Biochemist: How does a nanobody grip a site where methionines and small nonpolar side chains lie among loops bearing charges and exposed backbone? The target is the Streptomyces copper chaperone PCu(A)C.

Target sequence: MTACSDGGGKPSAGSHSGAPALAVSGAYMPQPVGDLAAGFLVVKNTGKGDDELTSVTSPLSDSVSIHKTVDDRMVEVKSFDVPPGGSLDLARGGNHIMLMGIKHPPKQGQSIELDLHFKKTGAIKVTVPVKAANFQPPATP

Starting nanobody: DVQLQASGGGSVQAGGSLRLSCVASQNISGFYLVGWYRQVPGSQRERVALIFLGPKMYAGSVEGRFTISRDNAKNSIYLQMNNLKPEDSAVYYCRAINDGDYWGQGTQVTVSS

Predicted structure:
Amino acid sequence: MTACSDGGGKPSAGSHSGAPALAVSGAYMPQPVGDLAAGFLVVKNTGKGDDELTSVTSPLSDSVSIHKTVDDRMVEVKSFDVPPGGSLDLARGGNHIMLMGIKHPPKQGQSIELDLHFKKTGAIKVTVPVKAANFQPPATP
Amino acid sequence: DVQLQASGGGSVQAGGSLRLSCVASQNISGFYLVGWYRQVPGSQRERVALIFLGPKMYAGSVEGRFTISRDNAKNSIYLQMNNLKPEDSAVYYCRAINDGDYWGQGTQVTVSS
Repeated sequence: MTACSDGGGKPSAGSHSGAPALAVSGAYMPQPVGDLAAGFLVVKNTGKGDDELTSVTSPLSDSVSIHKTVDDRMVEVKSFDVPPGGSLDLARGGNHIMLMGIKHPPKQGQSIELDLHFKKTGAIKVTVPVKAANFQPPATP
Repeated sequence: DVQLQASGGGSVQAGGSLRLSCVASQNISGFYLVGWYRQVPGSQRERVALIFLGPKMYAGSVEGRFTISRDNAKNSIYLQMNNLKPEDSAVYYCRAINDGDYWGQGTQVTVSS
């Protein structure tokens, strides 16, 4: 799909393999008690282009990061791929969004806001319900 | 209410090791967060090593040198501290979070050069 070039193998613009088409579902936050919280969600990409989640912001915290889990350790990452036809799954015990220095800890039954920043799509605003600390979402809704 | 009792601090020369223990008054296996923080007088308490919703998290300054572990049968949290440096000197506090936010009393670690 690098149709912008007639020789030399140079793309003069970004990717032309098609556009991503992202949808966010299953968002929740287990109720924090202290100053740390985790956010979980699924990003599905039904488009033909890839995308990347590069950062997350929230009014709830000035310090929001994204983490993978490798051999039971959290490792902060700069981005997550969202491949075409695939998904990015952020789930308990796995990859996740971490919020540190929570200003006003939310309670079960409330919602918080996350802004997901994607390289191609841009920002997607997600309203995230706060659930019980021990909440486990159903395996398949 | 959860009570946490920290121990295992002491004085050690640089390059040495210490193992901190924190015993909880009840089962901590389902806790949202358990872990260790440290504080130098005049500074804010900083995160050292946590078990947070399953996986472990380490401050960059201790990664590769410190290991957090949990023994749920003993209601205990441990911090193995290897290759200690003078900048690791601090009071170390254990923390546990479930329906409340609980702190141990602290244990002093002093690392001399």

Structural biologist: It has to cover the greasy surface while satisfying the polar groups. All structures and binding outcomes here are computed, not measured. Numbering runs sequentially along each chain, with no antibody scheme. Mutations are always in the binder, and each variant builds on the best design so far, the template.

Biochemist: In CDR2, F52 rests on target L36, A37, A38, M74 and M98, and P55 on target M74 and G93. Would F52G/P55S bind more weakly than the template, or more strongly?

Structural biologist: Far more weakly, the prediction says. No reliable pose emerges. Removing the ring and loosening the backbone could both contribute.

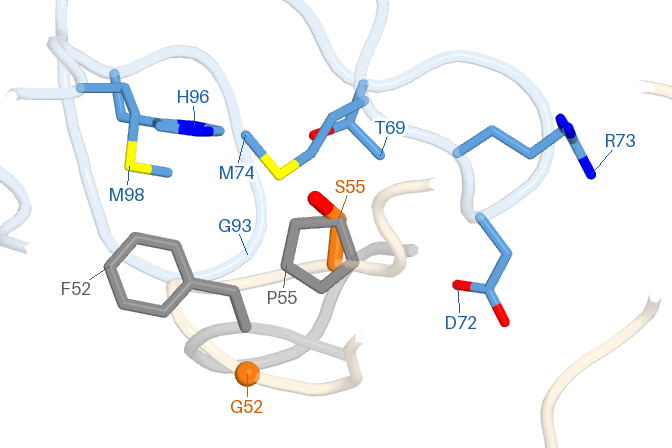
F52G/P55S near target M74, G93 and M98, with old side chains gray, new ones orange and target residues blue. Here and below, any dashes link polar atoms that lie close in one sampled model; the text counts only contacts that most of the models share.

Biochemist: Suppose someone swaps in F52L/G100Y, changing that ring and a CDR3 glycine that grazes target V33. Is that an upgrade?

Structural biologist: No, a large predicted downgrade. L52 keeps only target M74 and M98, and binder Y100 finds no steady partner. Leucine may cover too little surface.

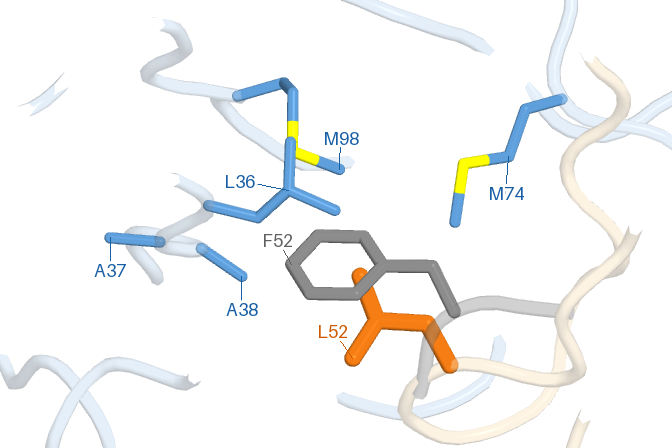
F52L beside target L36, A37, A38, M74 and M98.

Biochemist: Binder L50 brushes target L36, and Y58 leans on target R73. Is L50Y/Y58E, both in CDR2, tighter or looser?

Structural biologist: Much looser, as modelled. Without a dependable pose, the contacts cannot say why.

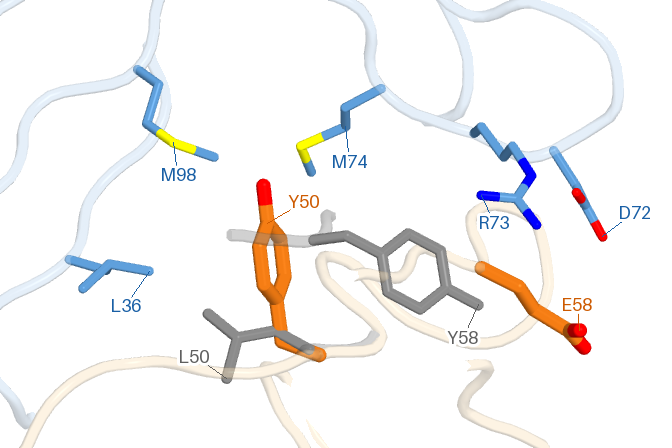
L50Y/Y58E laid onto the template's pose, near target L36 and R73.

Biochemist: Y32 in CDR1 touches target P30, Q31, P32 and A133 and hydrogen-bonds to the target's L36 backbone. With F52 also leaving its nonpolar patch, how does binding shift for Y32T/F52M?

Structural biologist: It is predicted to shift downward. T32 meets target V33 and A133 without that bond, and M52 retains target L36, A37 and M98. Either smaller footprint could be responsible.

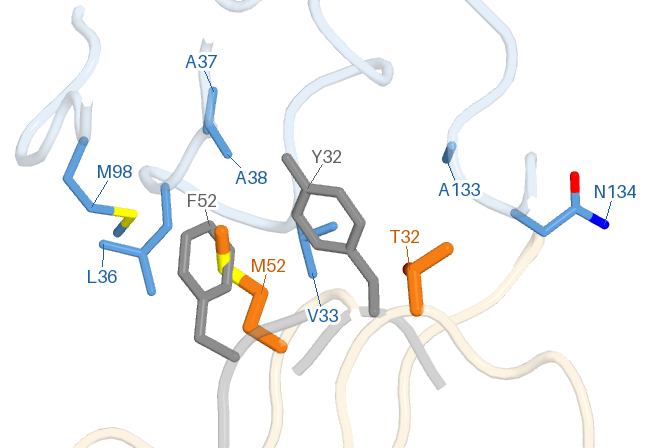
Y32T/F52M near target V33, L36, M98 and A133.

Biochemist: True or false: L50N, altering just that light touch on target L36, would outperform the template.

Structural biologist: False, it is expected to underperform. N50 has no stable contact, and the binder's framework R47 comes off target L36, although binder G30 and L53 gain target R92. Leucine may help organize the packing around target L36.

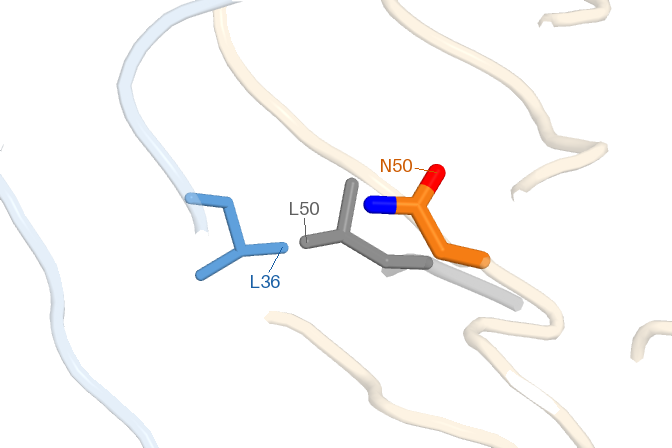
L50N beside target L36.

Biochemist: L33 in CDR1 lies against target L36, and P55 against target M74 and G93. Would L33S/P55Y bind more weakly or more strongly?

Structural biologist: More strongly, by prediction, so it becomes the template. S33 has no steady contact, but Y55 nestles against target F40, M74, G93, G94 and H96. It hydrogen-bonds to target H96 and the backbone of A91, G93 and G94. A ring tipped with a hydroxyl plausibly suits this partly greasy, partly polar spot.

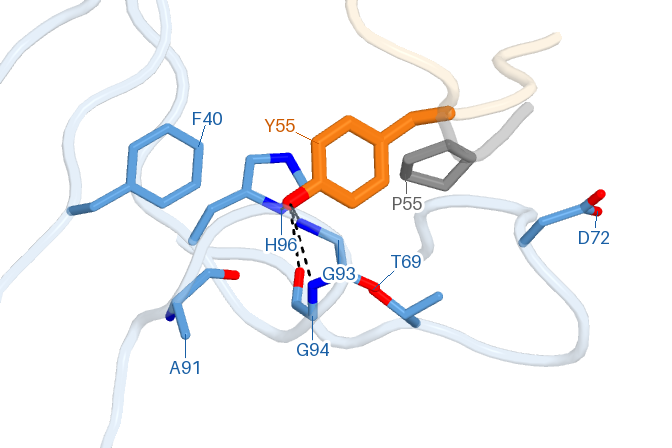
P55Y among target F40, A91, G93, G94 and H96.

Biochemist: Suppose L53M/Y55L replaces that tyrosine and a CDR2 leucine that skims target P30, A38, R92 and A133. An upgrade?

Structural biologist: No, a steep computed downgrade. M53 settles on target P30, A38 and F40, and L55 on target T69, D72 and M74. The tyrosine's hydrogen bonds vanish, as does the salt bridge from binder R47 to target D35, and the new packing apparently cannot compensate.

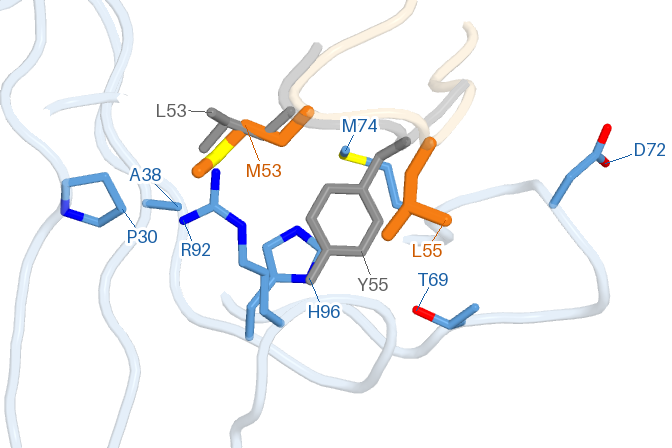
L53M/Y55L near target P30, A38, T69, D72 and M74.

Biochemist: I97 in CDR3 touches target V33, while Y55 holds the target's G93 loop. Is Y55R/I97V tighter or looser?

Structural biologist: Far looser in the prediction. V97 keeps target V33. R55 hydrogen-bonds to target T69 and the G93 backbone but misses G94 and H96, suggesting that a flexible donor poorly replaces the ring.

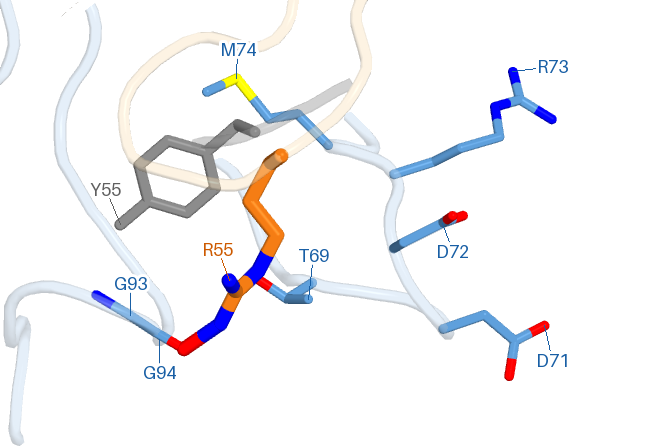
Y55R near target T69, D72, M74 and G93.

Biochemist: N98 in CDR3 only grazes target V33. How does binding shift, if at all, with N98Y?

Structural biologist: Modelled binding shifts downward. Y98 still hardly reaches target V33, while binder R47 loses target D35 and L36. The cost seems indirect.

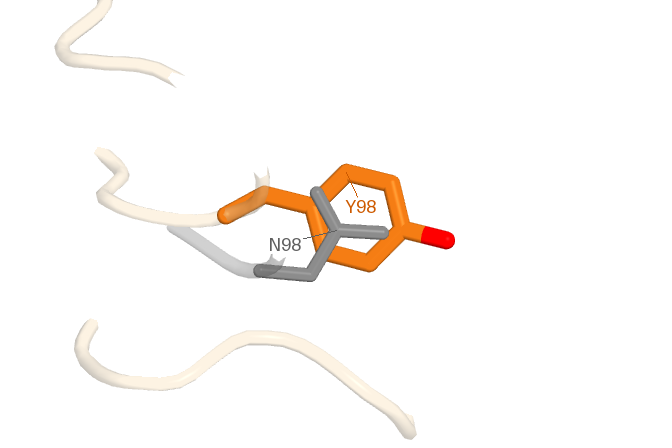
N98Y, with no target residue close enough to draw.

Biochemist: True or false: F52M/Y55T, replacing the rings on target M98 and H96 respectively, would outperform the template.

Structural biologist: False, it is predicted to fall far short. There is no trustworthy pose, perhaps because both aromatic supports go together.

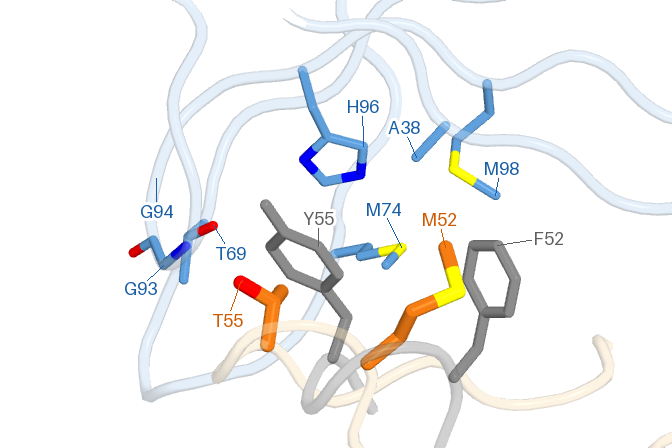
F52M/Y55T near target A38, M74, H96 and M98.

Biochemist: Y32 now contacts target P32, V33 and A133 and still bonds to the target's L36 backbone. Would Y32G bind more weakly or more strongly?

Structural biologist: More strongly, as computed, making it the new template. G32 scarcely touches target V33, but binder S33 and F52 now pack against that valine. Removing bulk may let them settle there. Y55 gives up target F40 and A91, so contacts only partly explain the gain.

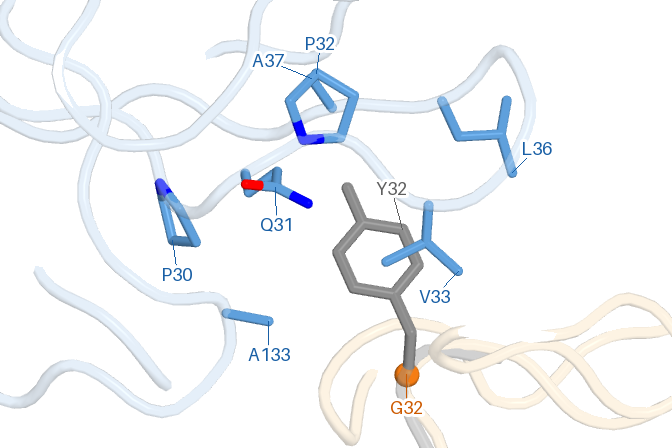
Y32G near target P32, V33, L36 and A133.

Biochemist: Y55 now sits against target T69, M74, G93, G94 and H96, hydrogen-bonding to the glycines and histidine. Suppose Y55P restores the proline. An upgrade?

Structural biologist: No, a large predicted downgrade. P55 reaches only target M74. This lone mutation isolates the tyrosine's importance, which probably comes from packing and hydrogen bonding together.

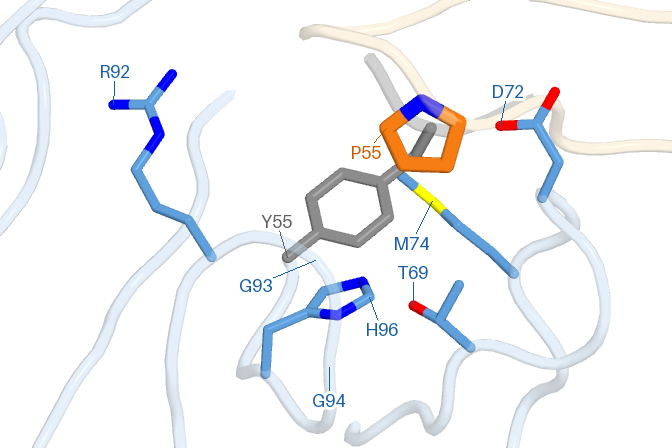
Y55P near target M74, G93, G94 and H96.

Biochemist: F52 now covers target V33, L36, A37 and M98. Is F52W/Y55L, which also replaces that tyrosine, tighter or looser?

Structural biologist: Much looser, by prediction. W52 trades target V33 for A38 and M74. L55 touches target T69, D72 and M74 but cannot supply the hydrogen bonds, a likely cost.

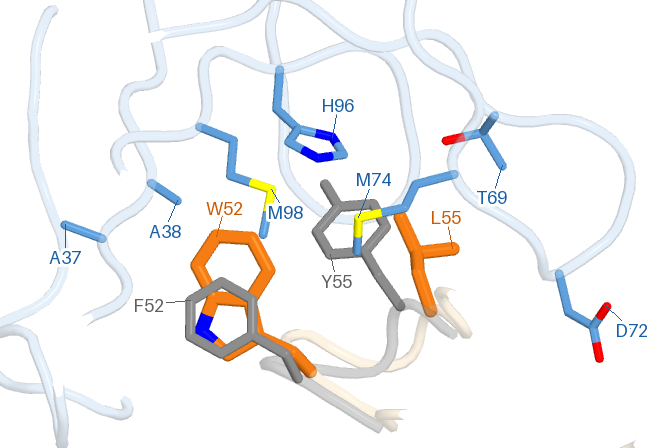
F52W/Y55L near target A38, T69, M74 and M98.

Biochemist: Binder S33 and F52 share target V33. How does binding shift with S33Y/F52L?

Structural biologist: Sharply downward in the model. Y33 adds target L36, but L52 loses target A37, binder Y55 its bond to target H96, and binder M57 its contact with target M98. CDR2 may sit less snugly.

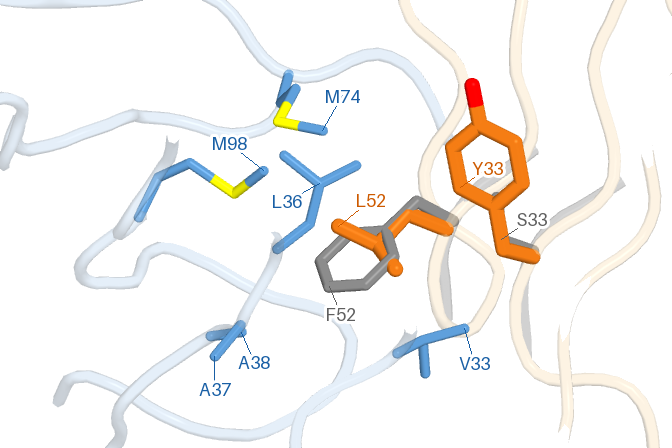
S33Y/F52L near target V33, L36, A37 and M98.

Biochemist: True or false: F52Y/Y55H, changing the rings on the target's L36 patch and G93 loop, would outperform the template.

Structural biologist: False, it is expected to underperform. Y52 gains packing and a hydrogen bond to the target's A38 backbone, but H55 loses target G94, H96 and the tyrosine's hydrogen bonds. Histidine may be too short.

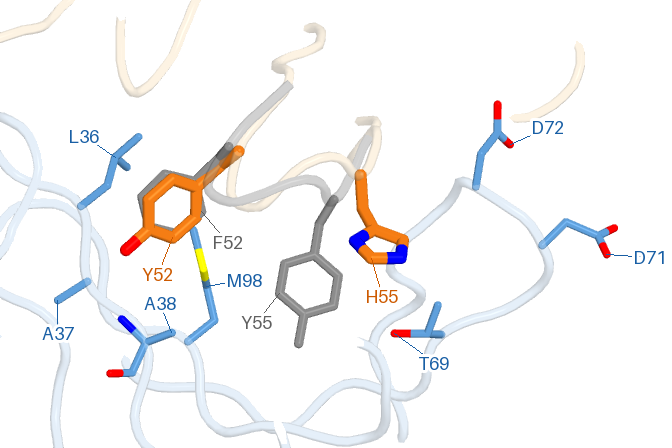
F52Y/Y55H near target L36, A38, T69 and D72.

Biochemist: L53 rests on target P30, beside F52 on its nonpolar patch. Would F52L/L53H bind more weakly or more strongly?

Structural biologist: Far more weakly, as predicted. L52 loses target A37, while H53 keeps target P30 and adds R92. Other contacts are gained too, so the size of the drop is unexplained.

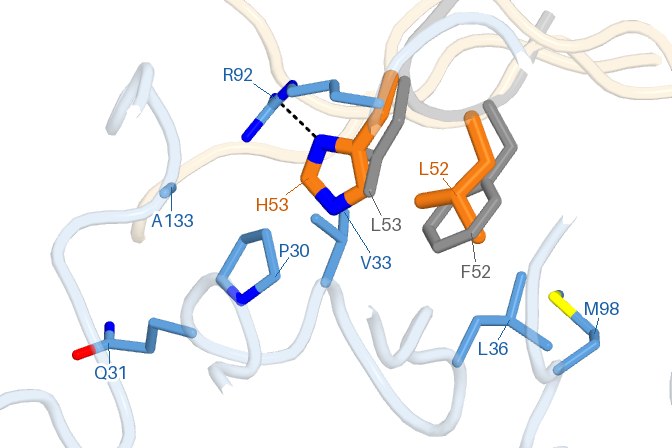
F52L/L53H near target P30, V33, L36, R92 and M98.

Biochemist: V34 in CDR1 has no steady target contact, whereas Y55 bonds to target G93, G94 and H96. Would swapping in V34I/Y55P be an upgrade?

Structural biologist: No, a large computed downgrade. I34 remains unengaged, and P55 touches only target T69 and M74. Losing the tyrosine probably suffices, as it does alone.

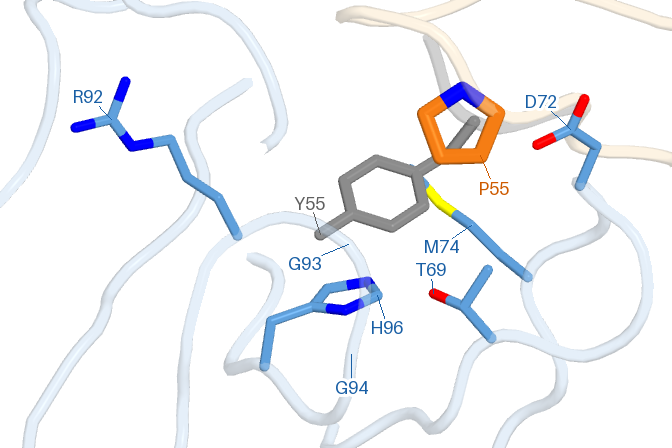
Y55P near target T69, M74, G93 and H96.

Biochemist: Which design comes out best overall?

Structural biologist: Y32G/L33S/P55Y, with a confidently modelled interface and far better predicted binding than the start.

Its sequence: DVQLQASGGGSVQAGGSLRLSCVASQNISGFGSVGWYRQVPGSQRERVALIFLGYKMYAGSVEGRFTISRDNAKNSIYLQMNNLKPEDSAVYYCRAINDGDYWGQGTQVTVSS

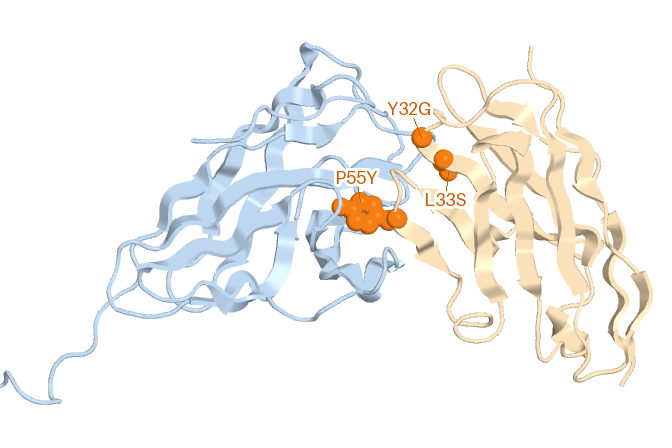
The final complex, with the target pale blue, the binder pale orange and side chains differing from the start as orange spheres.

Biochemist: So what does this target want from a binder?

Structural biologist: The predictions favor an interface carried by CDR2. The clearest preference is tyrosine at 55, packing against target M74 and hydrogen-bonding to target H96 and the G93 and G94 backbone. They also favor phenylalanine at 52, over target V33, L36, A37 and M98. Every variant replacing it fares worse, though each carries another mutation. In CDR1, glycine is preferred to tyrosine at 32, with S33 on target V33, although serine's own contribution is never isolated.

Around this core, binder K56 pairs its backbone with target D72 and M74, and binder M57 covers target M74 and M98. Binder L53, Y58 and I97 rest on target P30, R73 and V33 respectively, while framework R47 and E63 form salt bridges with target D35 and R73. The predictions argue against asparagine at 50, tyrosine at 98 and, above all, giving up Y55, even when contacts appear elsewhere.